Designing a minibinder against an ATP-binding cassette protein

A lysine stands out at this site, a positive charge on a helix among leucines and isoleucines. It belongs to our target, an ATP-binding cassette domain-containing protein from Acidianus infernus.

Here is the target sequence: MLYYVPQKVSELTAYEFVLTARRPYVDFDYSKEDRKIALDALKEVGMLQFKDRLLTELSGGQLQKIYIARALASGANVLLFDEPTSNLDPKASSEVMRLLKRIGLYTNKAIIISIHGLTLAYRYSDIRTKNYGNRQD

And here is the starting minibinder, 74 residues long: GLFLIIDDDEDYIFINVQTARDNKEAISTAREIIDISEKRFKAANYEILAKEEVIDSEDPDKLHNTLLARKLPQ

Predicted complex (target, then binder):
Amino acid sequence: MLYYVPQKVSELTAYEFVLTARRPYVDFDYSKEDRKIALDALKEVGMLQFKDRLLTELSGGQLQKIYIARALASGANVLLFDEPTSNLDPKASSEVMRLLKRIGLYTNKAIIISIHGLTLAYRYSDIRTKNYGNRQD
Amino acid sequence: GLFLIIDDDEDYIFINVQTARDNKEAISTAREIIDISEKRFKAANYEILAKEEVIDSEDPDKLHNTLLARKLPQ
């Protein structure tokens, strides 16, 4: 089983890495459907144009989107991400969070995120203030 | 159907379950998540500071179900 020399993850393209999410469903080789699922997942995260890029050639934010695509391709309906933006700059973090929010709201999947915030009170205040809408002052 | 954030900071925990306003099944699930979380935090010596269901200020088609709790001393 582990006797064969495995491919190193660092030598996989984005497409090949995402396709590995289908491995639990495969008898011998990936089906046409598995390959379509992998490509659709790349499209969903906005990374289809990078399908042939090696993982080592992607930015941290791009790589995070590839991990999200792989999770989508797994077929799971509930996806848990533990601090998915902790290692990203603010711009990349925003992009990843918007992506995860879009997937959770507008697909049949449930997205669950844990984060450690420094300004919990500000987040709570922002939601209430914005939803009030008609305030004077 | 839903987007859930769990945000903890020192003694506080904030849960925000976001759903589309027209998705009744997801809203029902969001409410259950908040109710279960409330019971579990009370059992774990947390004080519930706020429990709200509000429409997003920027997107009228988005609903928030939120729970804010604080861990009590001891």

Nothing here is measured in a lab: every structure and outcome is a computed prediction.

The binder's first strand pairs with a target strand, making backbone hydrogen bonds to Ile111, Ile113 and Ile115. Binder Phe3 nestles among target Leu100, Leu105, Ile111, Ile113 and that lysine, Lys101. Each candidate changes the best binder so far, which we call the baseline.

With Gly1→Gln + Asp7→Ile in place, predicted binding stays about level. Binder residue 1 keeps its hydrogen bonds to target Gly104, Thr107 and Lys109, which need only backbone. In the first strand, residue 7 trades target Ile115 for Leu118 and Ala121, while binder Ile5 also loses Ile115. Gains and losses may cancel, and we keep neither change.

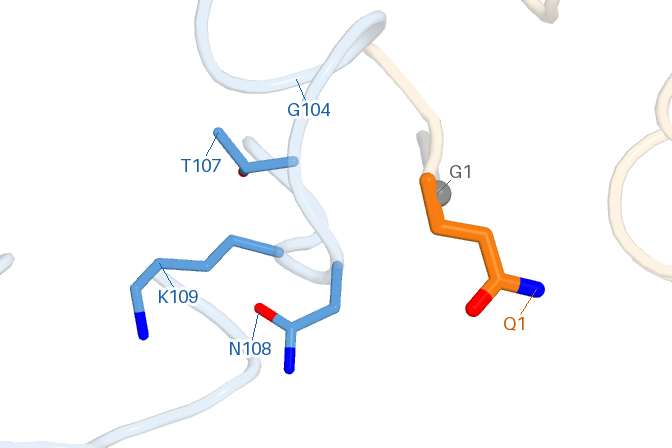
Gly1→Gln, old in gray and new in orange, with target Gly104, Thr107, Asn108 and Lys109 in blue. In every panel, a dashed line is a polar contact in that particular model; a bond that most other predictions lack is treated as absent in the text.

For Tyr12→Val, the prediction is weaker binding than the baseline. This second-strand tyrosine has no steady target contact, yet with valine the binder cannot be placed reliably. The contacts don't explain the loss, and tyrosine stays.

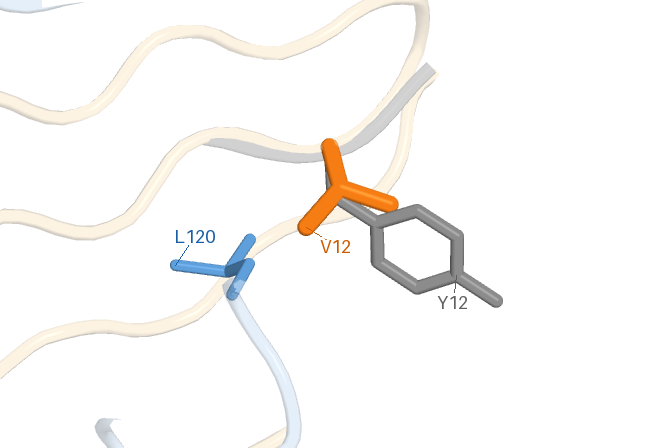
Tyr12→Val, overlaid on the baseline pose, near target Leu120.

Glu52→His leaves the modelled binder about as sticky as before. The third-strand glutamate only grazes target Arg128, and histidine finds no lasting partner as the binder shifts. There seems little to lose here, and the baseline stands.

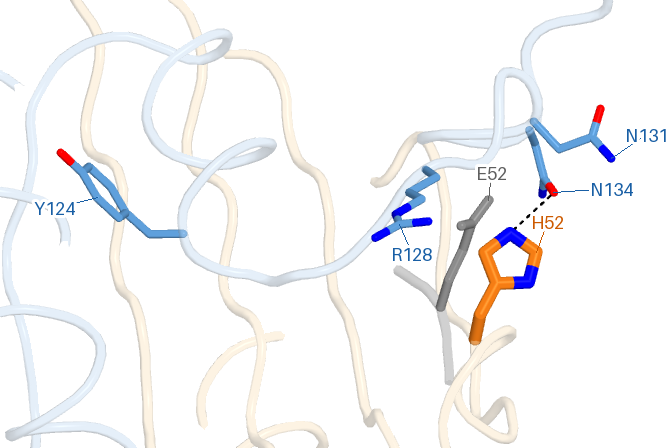
Glu52→His with target Tyr124, Arg128, Asn131 and Asn134.

Swap in Phe3→Trp + Ile5→Tyr and we expect a weaker binder. In the baseline, binder Phe3 fits between the target's helix and strand, and Ile5 rests against target Ile115. With both enlarged, no dependable binding arrangement emerges. Crowding is plausible, though either change could be responsible, and we drop both.

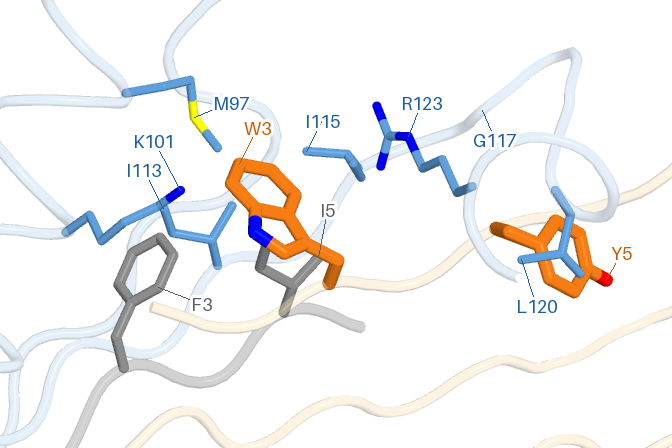
Phe3→Trp + Ile5→Tyr, overlaid on the baseline pose, with target residues including Lys101, Ile113 and Ile115.

When you put Tyr12→His + Ser57→Pro into the binder, predicted affinity holds. The binder shifts, but neither position 12 nor loop position 57 steadily touches the target, before or after. Histidine is tolerated where valine is not, hinting that position 12 prefers an aromatic ring. Neither change carries forward.

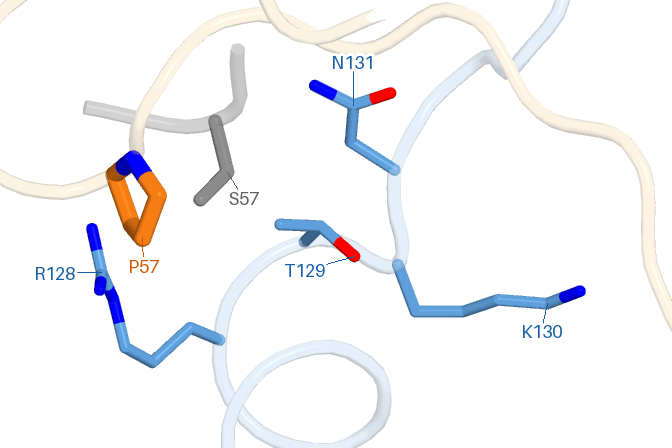
Ser57→Pro with target Arg128, Thr129, Lys130 and Asn131.

With Ser57→Pro alone, computed binding stays level. The loop residue still has no regular partner. Elsewhere, binder Asp7 gains a hydrogen bond to the backbone of target Leu120, and binder Leu68 meets target Tyr124. Extra contacts need not make a better design, and the baseline remains.

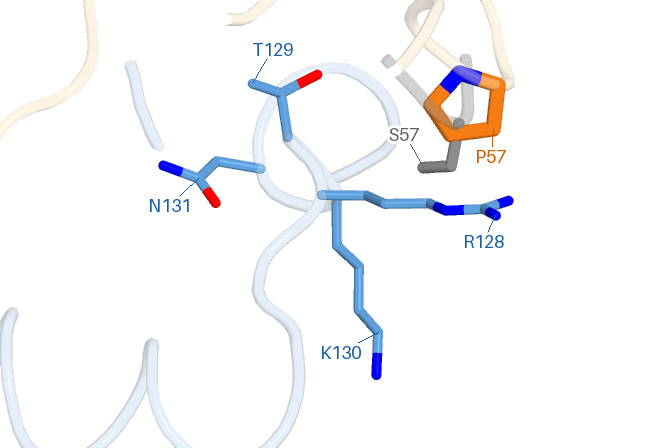
Ser57→Pro beside the target stretch from Arg128 to Asn131.

For Ala20→Arg, the prediction is much stronger binding than the baseline. The second-strand alanine hardly reaches target Leu105. Arginine lies against both Leu105 and Tyr106 and hydrogen-bonds to the Leu105 backbone. Its long hydrocarbon stem and polar tip probably suit this helix end, which offers greasy side chains alongside backbone oxygens. Arg20 joins the baseline.

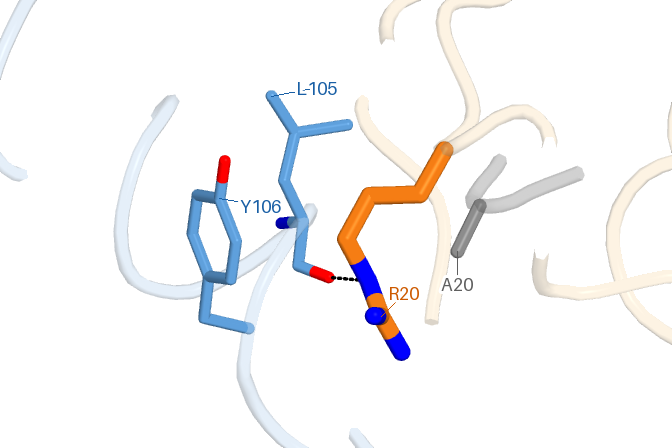
Ala20→Arg with target Leu105 and Tyr106.

Leu2→Asn + Glu52→Met renders the modelled binder far less sticky. Binder residue 2 keeps its backbone bonds to target Gly104 and Ile111, but polar asparagine gives up leucine's packing against Ala110. Methionine loses the glancing contact with target Arg128. Binder Asp8 also loses a backbone bond to target Ile115, while binder Thr66 picks up target Ile127. Since position 52 tolerates histidine, losing Leu2 is the likelier cause, though it is not isolated. We discard both changes.

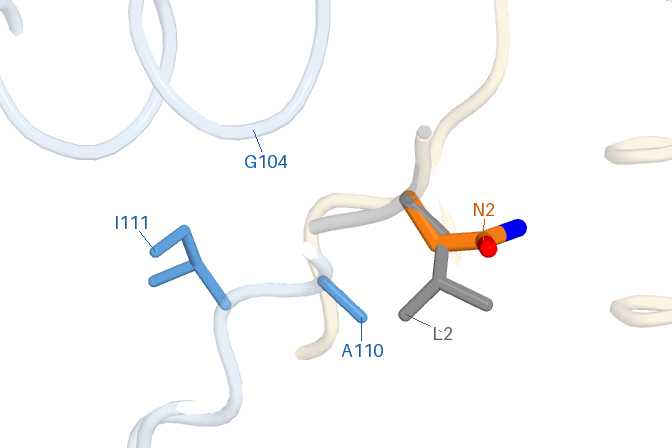
Leu2→Asn with target Gly104, Ala110 and Ile111.

Swap in Phe3→Glu + Arg21→Thr and we expect a far weaker binder, with no trustworthy placement on the target. Binder Arg21, in a loop, has no steady contact to lose, whereas Phe3 touches target Leu100, Lys101, Ile111 and Ile113. Burying a negative charge in that largely oily patch is probably costly, even beside a lysine. The baseline stands.

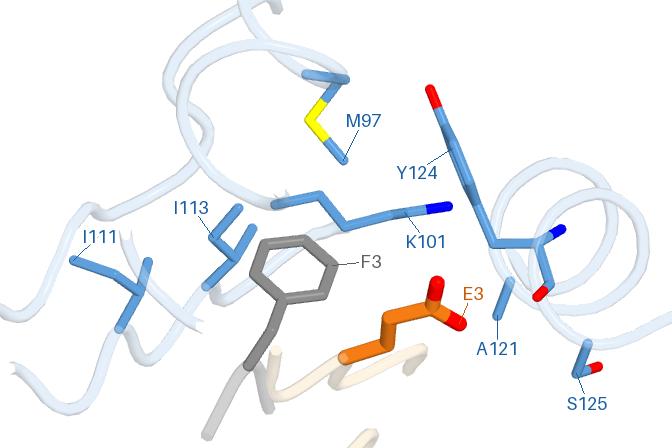
Phe3→Glu, overlaid on the baseline pose, with target residues including Lys101, Ile111 and Ile113.

When you put His64→Asn into the binder, predicted affinity holds. This fourth-strand position loses a faint touch on target Ile127. The binder also shifts, separating its Lys62 from the like-charged target Lys101, but with no net benefit. We keep histidine.

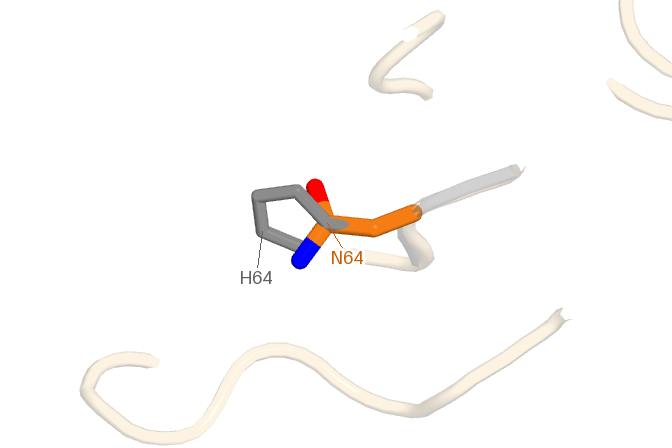
His64→Asn, with the old binder overlaid on the new pose and no target residue near enough to draw.

With Phe3→Met + Thr19→Met in place, computed binding falls. The binder shifts, and its Met3 retains target Lys101, Ile111 and Ile113 but misses Leu100. Second-strand residue 19 merely brushes target Leu105 either way. A flexible chain may fill the hollow less well than a flat ring, and we take neither change.

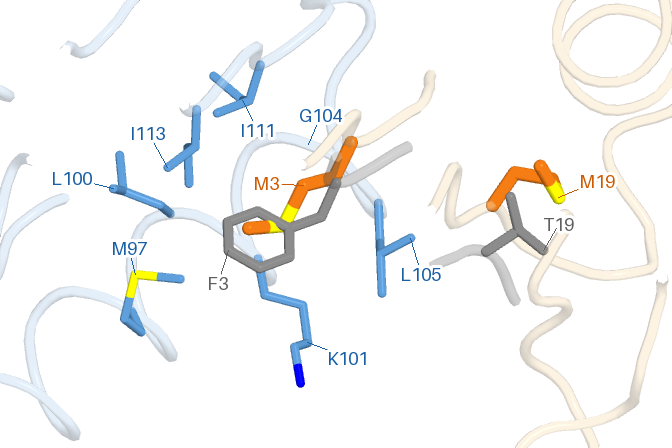
Phe3→Met + Thr19→Met with target residues including Leu100, Lys101, Leu105, Ile111 and Ile113.

For Ser57→Pro, now alongside Arg20, predicted binding is essentially unchanged. In this baseline the serine touches target Lys130, and proline adds Asn131. Binder Asp8 gains a backbone bond to target Gly117, and binder Leu68 meets target Tyr124. Again the added contacts bring no clear advantage, so serine stays.

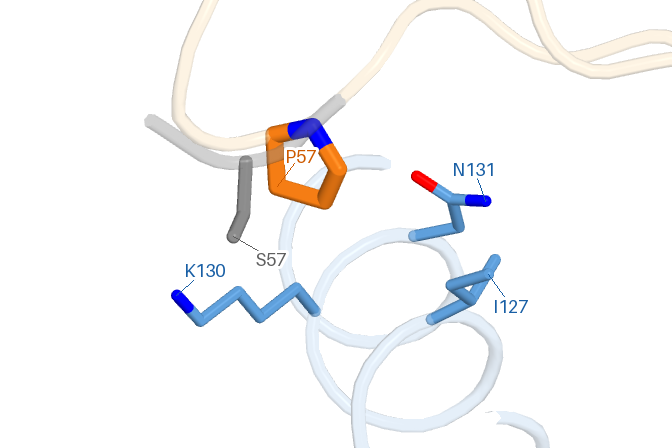
Ser57→Pro with target Ile127, Lys130 and Asn131.

Ser57→Phe + Lys62→Gly makes the modelled binder stickier. Neither new residue steadily touches the target: position 57 loses target Lys130, and fourth-strand position 62 loses target Leu105. But glycine removes a positive charge near target Lys101, and the repositioned binder now offers that lysine a hydrogen bond from Gln18 and a salt bridge from Asp56. These partners may matter more than relief of repulsion, since His64→Asn separates the lysines without a gain. We cannot credit either change alone, and both enter the baseline.

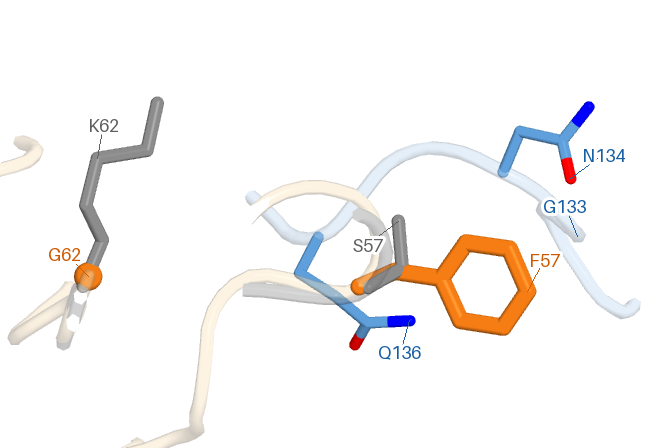
Ser57→Phe + Lys62→Gly, with the old binder overlaid on the new pose, and target Gly133, Asn134 and Gln136.

Swap in Glu10→Ile + Tyr12→Leu and we expect a much weaker binder. Neither the binder's loop glutamate nor its tyrosine has a steady target contact, yet no convincing complex forms without them. The result fits a preference for a ring at position 12, although making the loop greasy could also hurt. Both are dropped.

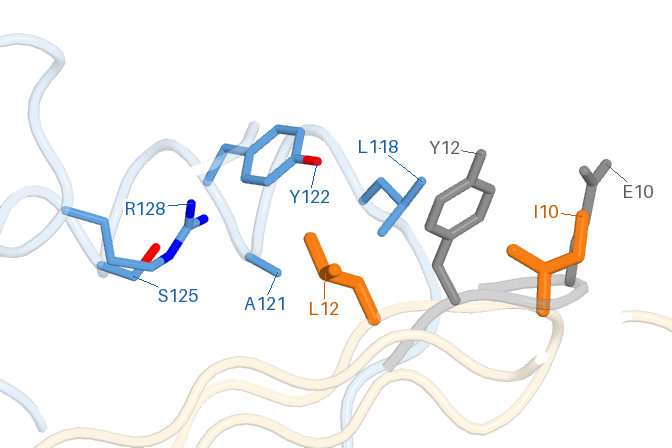
Glu10→Ile + Tyr12→Leu with target Leu118, Ala121, Tyr122, Ser125 and Arg128.

When you put Leu4→Ile + Asp8→Arg into the binder, predicted affinity rises. Both sit in the first strand. Residue 4 keeps its backbone bonds to target Ile111 and Ile113 and its packing against Ile112. Residue 8 loses its backbone bond to target Ile115, only skimming that residue and His116. As the binder shifts, its Phe14 reaches target Ile127. Isoleucine's branched side chain favors strands and may steady the pairing, but its effect is not isolated. Both changes carry forward.

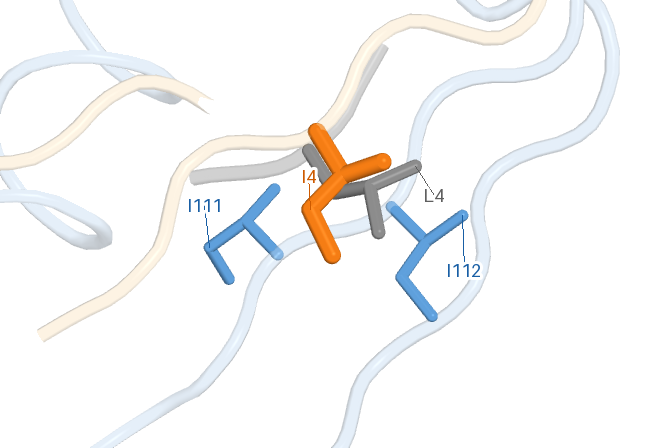
Leu4→Ile with target Ile111 and Ile112.

With Arg8→Thr in place, computed binding stays level. The binder shifts, and threonine's backbone hydrogen-bonds to target Ile115 and His116, replacing arginine's light contacts. Arginine therefore seems dispensable, and the preceding gain may come from Ile4 or from removing aspartate. The baseline keeps Arg8.

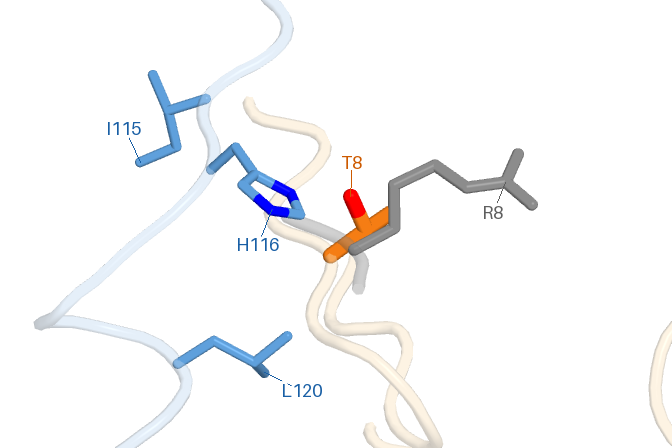
Arg8→Thr with target Ile115, His116 and Leu120.

The best design overall carries Leu4→Ile + Asp8→Arg + Ala20→Arg + Ser57→Phe + Lys62→Gly. Its interface is confidently modelled, and it is predicted to bind far better than the start.

Here is its sequence: GLFIIIDRDEDYIFINVQTRRDNKEAISTAREIIDISEKRFKAANYEILAKEEVIDFEDPDGLHNTLLARKLPQ

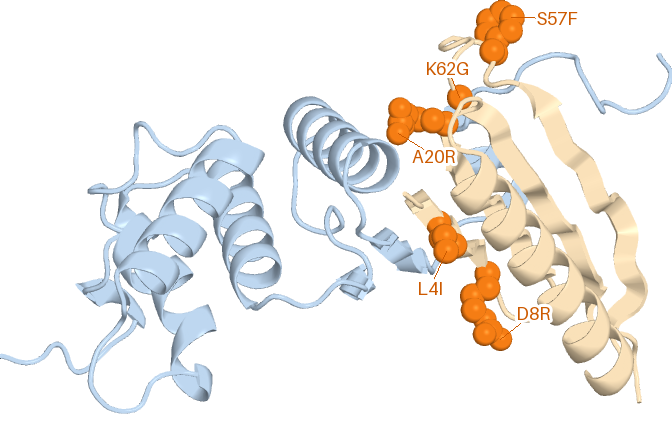
The final complex, target in pale blue and binder in pale orange, with side chains that differ from the start as orange spheres.

So what does this target want? The predictions favor a binder strand whose residues 2, 4 and 6 pair through their backbones with target Ile111, Ile113 and Ile115. Along it they favor hydrophobic side chains: binder Leu2 against target Ala110, Phe3 between helix and strand, Ile4 against target Ile112, and Ile5 against target Ile115.

Around that strand, the clearest single gain is binder Arg20, reaching target Leu105 and Tyr106. The best model also gives target Lys101 polar and acidic partners, binder Gln18 and Asp56, with no positive charge at binder position 62. Binder Tyr12 and Phe14 lay aromatic rings against target Leu120, with Phe14 extending to Tyr124 and Ile127, and binder Glu52 forms a salt bridge with target Arg135.

The predictions argue against valine or leucine at binder position 12, a polar residue at position 2, and a bulkier, charged or more flexible replacement for Phe3. Most of those warnings come from paired changes, so they remain inferences.